# Fitting a nanobody to a helical face of a phosphoesterase

How do you cover a greasy patch when charged side chains surround it? That is the problem posed by this site on a phosphoesterase from Bacillota, where helices display leucine and isoleucine among glutamate, aspartate and arginine. Burying hydrocarbon is favorable, but taking water away from a charge has a price.

Here is the target: MKLTVFSDCHGNLENAIRILTESEADCYLFCGDGIRDAESAADLLDKRLIAVLGNCDRDETGEAERLLELDGVRILLTHGHGYSVKSSLLPLRRRALELDVQLVLYGHTHLPALSEEEGVLFCNPGSCMGDRLYAEIELQDGKVADARLCQAEHRITRRMKPTWWKS

Here is the starting nanobody: QVKLQESGGGLVQPGGSLRLSCASSVPVSSFFFTGWYRQAPGKQRELVAGIFTNGSPVYADSVKGRFTISRDDAKNTVFLQMNSLTTEDTAVYYCNALGKTGGRVTLYWGQGTQVTVSS

Every structure and outcome that follows reflects a computational prediction of the interface, not a laboratory measurement. Numbering is sequential along each chain, without an antibody scheme.

At the start, the binder's CDR1 and CDR2 loops meet the target between Leu13 and Thr21, with CDR1 also reaching Leu44. CDR3 lies against target Ser40, Asp43 and Leu44, while the binder's framework residues Tyr37 and Leu47 cover target Leu45. Each trial modifies the best design so far, which we call the template.

## 1. Positions 32, 56 and 57

We change the binder's phenylalanine 32 to methionine, serine 56 to phenylalanine and proline 57 to threonine, and the combination is predicted to be harmful. In the template, Phe32 of CDR1 rests on target Leu13 and Glu14, while in CDR2, Ser56 and the Pro57 backbone hydrogen-bond to target Arg18. The variant cannot be placed reliably, and we cannot single out a culprit.

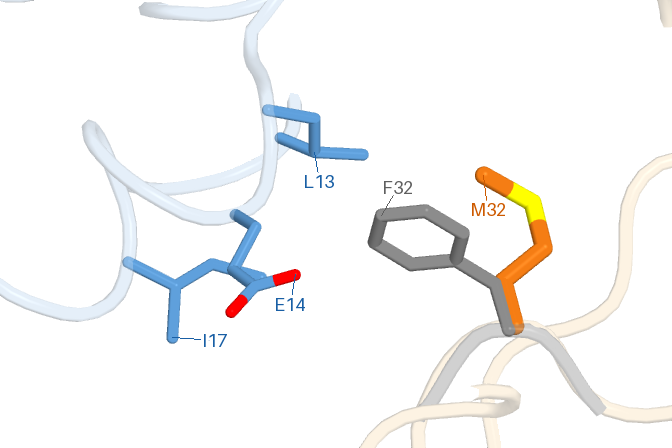
Phenylalanine 32 to methionine, overlaid on the template's pose, with the old side chain gray, the new one orange, and target Leu13, Glu14 and Ile17 blue. In every panel, a dashed line is a polar contact in that particular model; the discussion ignores those that don't recur across predictions.

## 2. Position 100

Lysine 100 to phenylalanine, in CDR3, is predicted to be harmless but brings no gain. The lysine only grazes target Gly11, Leu13 and Asp37, and the ring only grazes Leu13, so little seems to be lost or won. The template keeps its lysine.

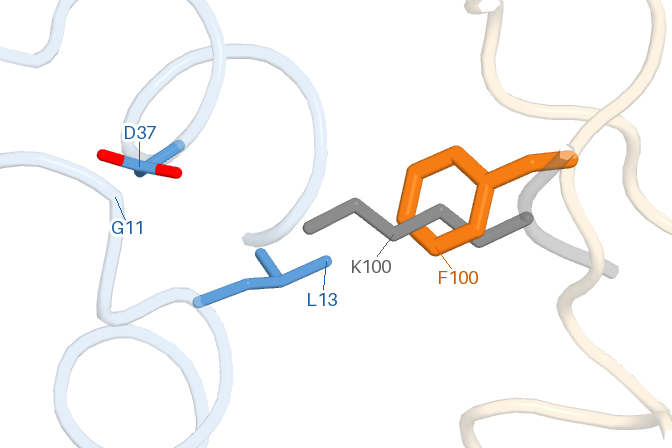
Lysine 100 to phenylalanine, with target Gly11, Leu13 and Asp37.

## 3. Positions 33, 58 and 105

Together, phenylalanine 33 to leucine, valine 58 to threonine and valine 105 to threonine are expected to reduce affinity. The template's Phe33 covers target Ile17 and Leu44, and its valines touch Thr21 and Ser40, respectively. Losing nonpolar surface may be the cost, but the variant's position is uncertain. We keep none of these replacements.

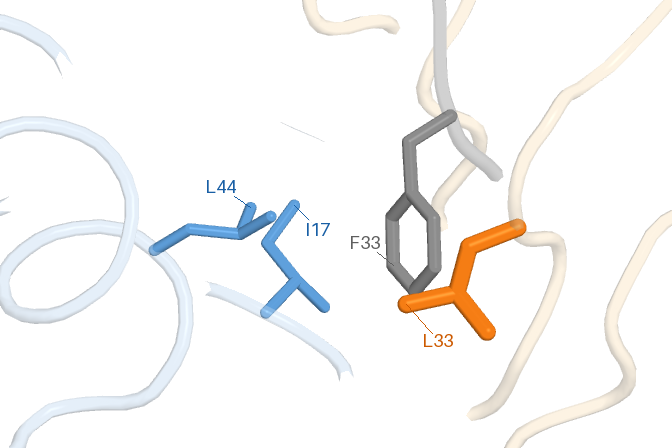
Phenylalanine 33 to leucine, with target Ile17 and Leu44.

## 4. Positions 32, 56 and 58

With phenylalanine 32 to tryptophan, serine 56 to threonine and valine 58 to proline, the modelled interaction gets weaker. The original residues meet target Leu13, Glu14, Arg18 and Thr21. A larger ring might crowd the site, or proline might strain the backbone, but we have no dependable structure to decide.

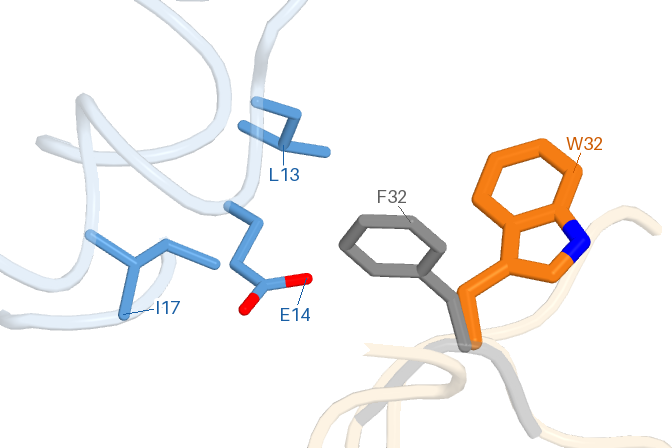
Phenylalanine 32 to tryptophan, overlaid on the template's pose, with target Leu13, Glu14 and Ile17.

## 5. Position 103

Glycine 103 to glutamate is expected to enhance affinity. Glycine, with no side chain, hardly reaches target Arg36 from CDR3. Glutamate lies against that arginine and forms a salt bridge with it, apparently outweighing the nearby negative charge of target Glu60. Glu103 joins the template.

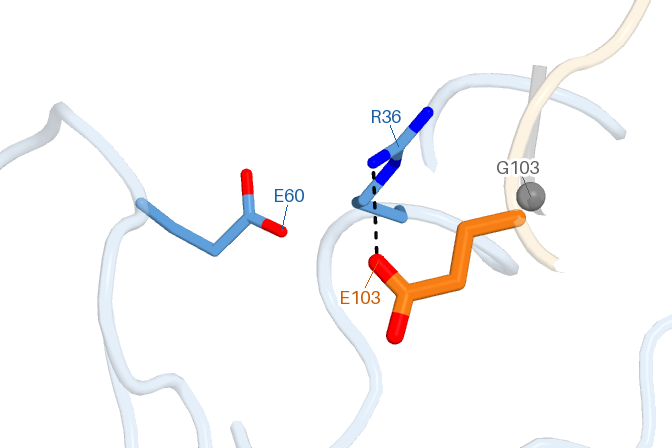
Glycine 103 to glutamate, with target Arg36 and Glu60.

## 6. Position 32

On its own, phenylalanine 32 to leucine is predicted to be severely damaging. The ring's contacts with target Leu13 and Glu14 give way to an uncertain arrangement. Because leucine is also hydrophobic, we can infer that size or shape matters here.

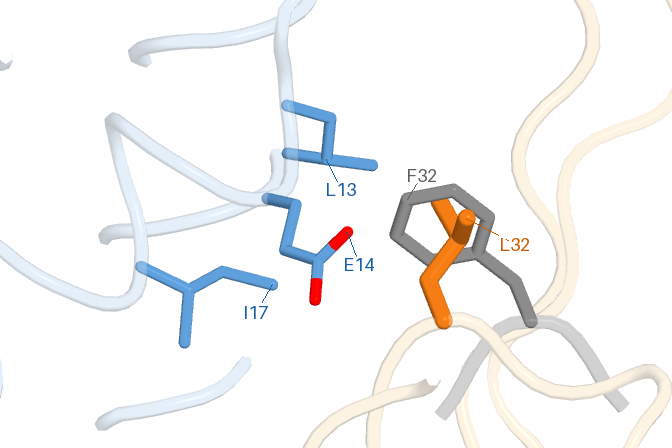
Phenylalanine 32 to leucine, with target Leu13, Glu14 and Ile17.

## 7. Position 32

When we change phenylalanine 32 to aspartate, the modelled interaction gets much weaker. No trustworthy pose emerges, but a short, negative side chain would plausibly cover target Leu13 poorly and repel Glu14.

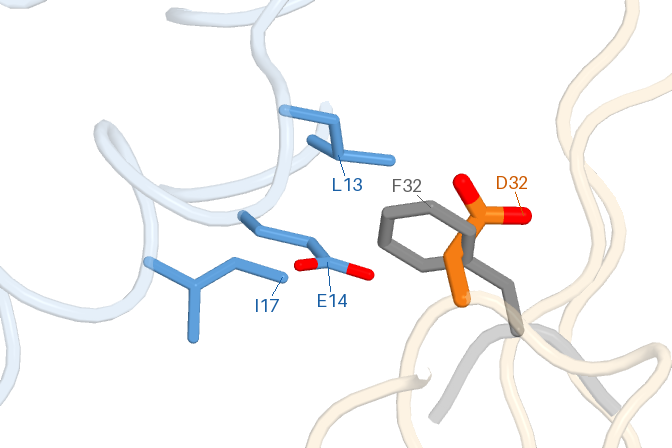
Phenylalanine 32 to aspartate, beside target Leu13, Glu14 and Ile17.

## 8. Positions 32, 56 and 57

Phenylalanine 32 to glutamate, serine 56 to aspartate and proline 57 to histidine are jointly predicted to be very harmful. Aspartate could in principle pair with target Arg18, the partner of Ser56 and Pro57, but the ring beside target Glu14 also becomes an acid. The new contacts are unresolved, and the template stands.

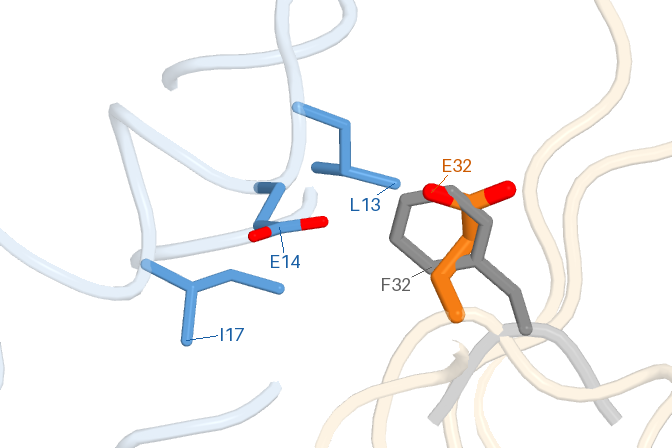
Phenylalanine 32 to glutamate, near target Leu13, Glu14 and Ile17.

## 9. Position 33

Phenylalanine 33 to valine is expected to reduce affinity sharply. This CDR1 ring spans target Ile17 and Leu44, and valine is probably too short to do the same, although its placement is in doubt.

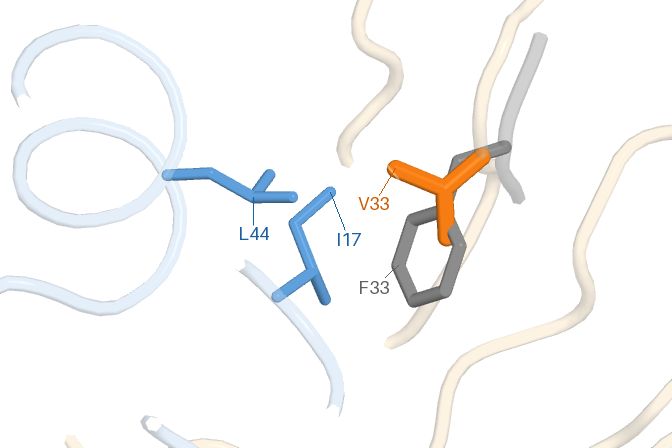
Phenylalanine 33 to valine, with target Ile17 and Leu44.

## 10. Position 103

Glutamate 103 to tryptophan is predicted to be tolerated, with no clear advantage. Tryptophan still leans on target Arg36, giving up both the salt bridge and the like-charge encounter with Glu60. This suggests that contact with the arginine matters more than a negative charge. Glu103 stays.

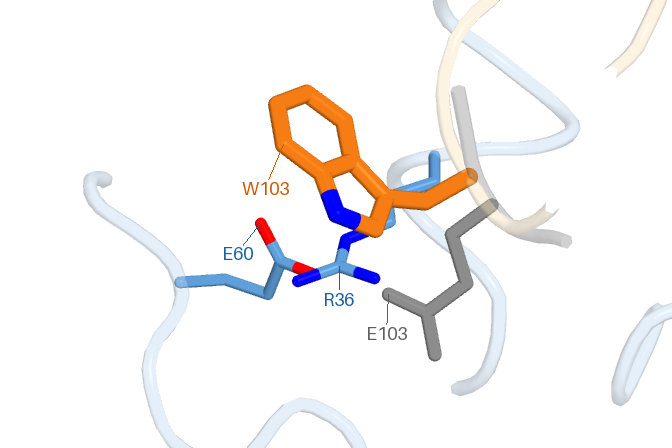
Glutamate 103 to tryptophan, with target Arg36 and Glu60.

## 11. Position 33

Phenylalanine 33 to tyrosine is predicted to be highly damaging. The only addition is a hydroxyl, which may lack room or a hydrogen-bond partner near target Ile17 and Leu44. Without a reliable pose, that remains conjecture.

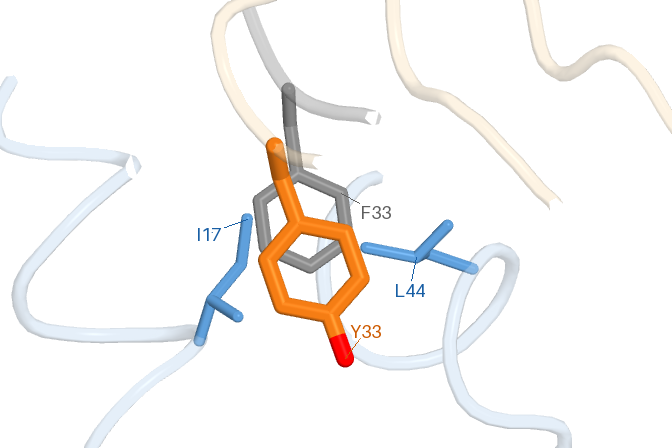
Phenylalanine 33 to tyrosine, beside target Ile17 and Leu44.

## 12. Position 58

With valine 58 to leucine, in CDR2, the modelled interaction gets stronger. Valine touches target Arg18 and Thr21 in this template, whereas leucine touches only Thr21, and binder Phe33 loses contact with target Ile17. These contacts do not explain the gain. We carry Leu58 forward.

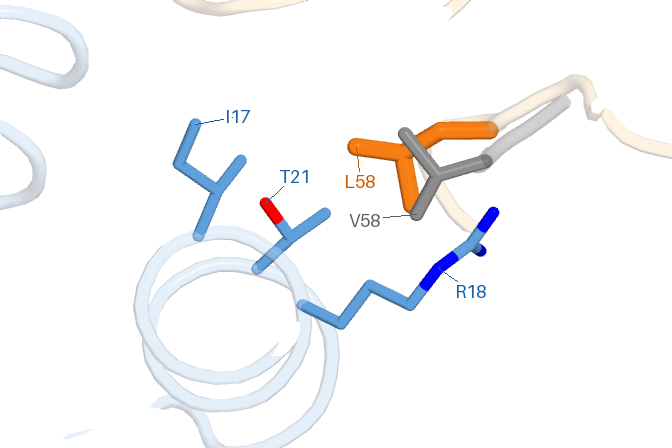
Valine 58 to leucine, with target Ile17, Arg18 and Thr21.

## 13. Positions 103, 105 and 107

In CDR3, glutamate 103 to arginine, valine 105 to histidine and leucine 107 to isoleucine are together predicted to be advantageous. Arg103 trades the salt bridge with target Arg36 for one with Glu60, and makes a backbone hydrogen bond to Arg36 despite their like charges. His105 keeps valine's contact with target Ser40, adds a hydrogen bond to it and reaches Leu13. Ile107, like leucine, covers target Asp43 and Leu44.

Elsewhere, binder Phe33 regains target Ile17, binder Asn54 hydrogen-bonds to target Glu14, and binder Tyr37 loses its hydrogen bond to the target's Leu44 backbone. No single replacement can take the credit, and all three enter the template.

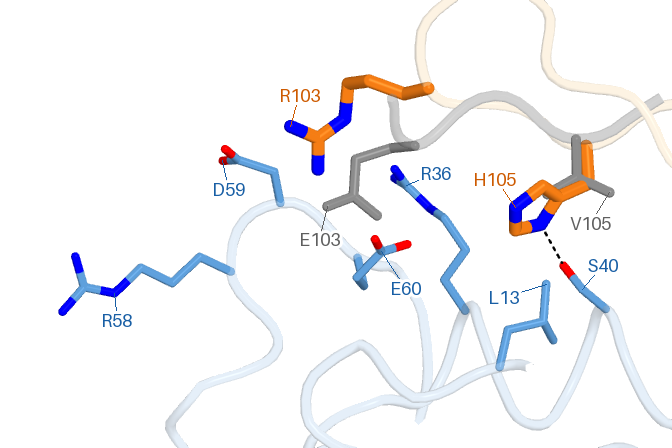
Glutamate 103 to arginine and valine 105 to histidine, with target Leu13, Arg36, Ser40 and Glu60 among the residues drawn.

## 14. Position 100

On this template, lysine 100 to phenylalanine is predicted to be helpful. Lysine has no steady partner, whereas the ring settles on target Leu13. Binder Tyr37 recovers its hydrogen bond and His105 gains one to target Asp43, though Phe33 again leaves target Ile17.

The same replacement is neutral in trial 2, so the intervening changes probably create a better setting for it. We keep Phe100.

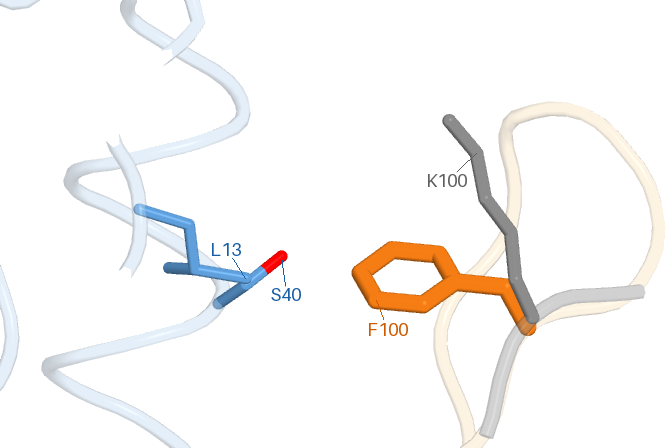
Lysine 100 to phenylalanine, with target Leu13 and Ser40.

## 15. Position 52

Phenylalanine 52 to proline is expected to reduce affinity greatly. The CDR2 ring lies across target Glu14, Ile17 and Arg18, while proline reaches only Glu14. Binder Phe32 also loses its contacts, which suggests a wider shift that new contacts with target Glu14 and Ile17 fail to offset.

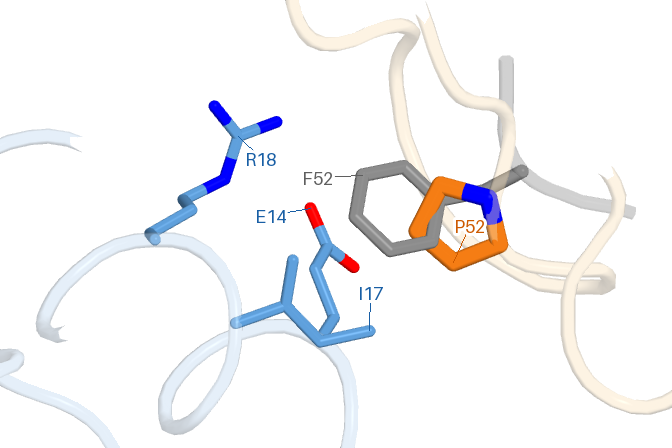
Phenylalanine 52 to proline, with target Glu14, Ile17 and Arg18.

## 16. Positions 32, 56 and 100

We change phenylalanine 32 to isoleucine, serine 56 to valine and phenylalanine 100 to asparagine, and the modelled interaction gets far weaker. Ile32 keeps target Leu13 but loses Glu14 and Ile17, and Val56 lacks the hydroxyl to bond with target Arg18. Asn100 leaves target Leu13 for a hydrogen bond to Arg36. Other binder residues lose contacts too, so the damage may be spread widely. The template is unchanged.

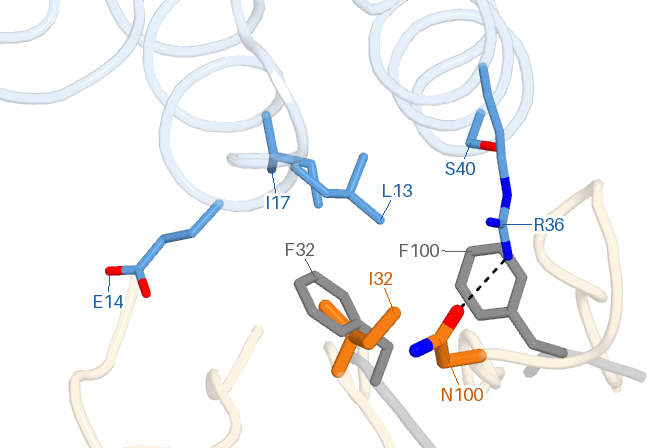
Phenylalanine 32 to isoleucine and phenylalanine 100 to asparagine, with target Leu13, Glu14, Ile17, Arg36 and Ser40.

## What this target wants

The best design comes from trial 14 and carries Leu58, Phe100, Arg103, His105 and Ile107. Its interface is predicted with confidence, and its modelled interaction is far stronger than the starting nanobody's.

Here is its sequence: QVKLQESGGGLVQPGGSLRLSCASSVPVSSFFFTGWYRQAPGKQRELVAGIFTNGSPLYADSVKGRFTISRDDAKNTVFLQMNSLTTEDTAVYYCNALGFTGRRHTIYWGQGTQVTVSS

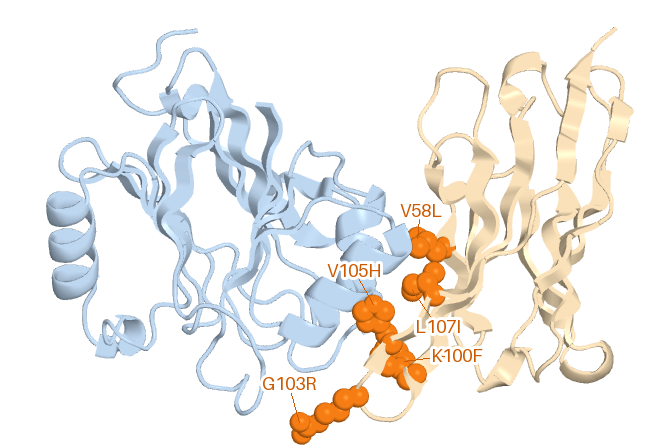
The final complex, with the target pale blue, the binder pale orange and side chains that differ from the start as orange spheres.

The predictions favor phenylalanines at binder positions 32, 33 and 52, which together cover target Leu13, Glu14, Ile17, Arg18 and Leu44. Around them, they favor leucine at 58 against target Thr21, a side chain at 103 long enough to lie on target Arg36 and, with suitable neighbors, phenylalanine at 100 over target Leu13.

Polar partners complete the interface: binder Asn54 and Ser56 bond to target Glu14 and Arg18, and binder His105 to target Ser40 and Asp43. None of these is tested alone, nor are Ile107 and the framework contacts.

The predictions argue against aliphatic or acidic residues at 32, valine or even tyrosine at 33, and proline at 52. They favor keeping those three rings and seeking gains around them.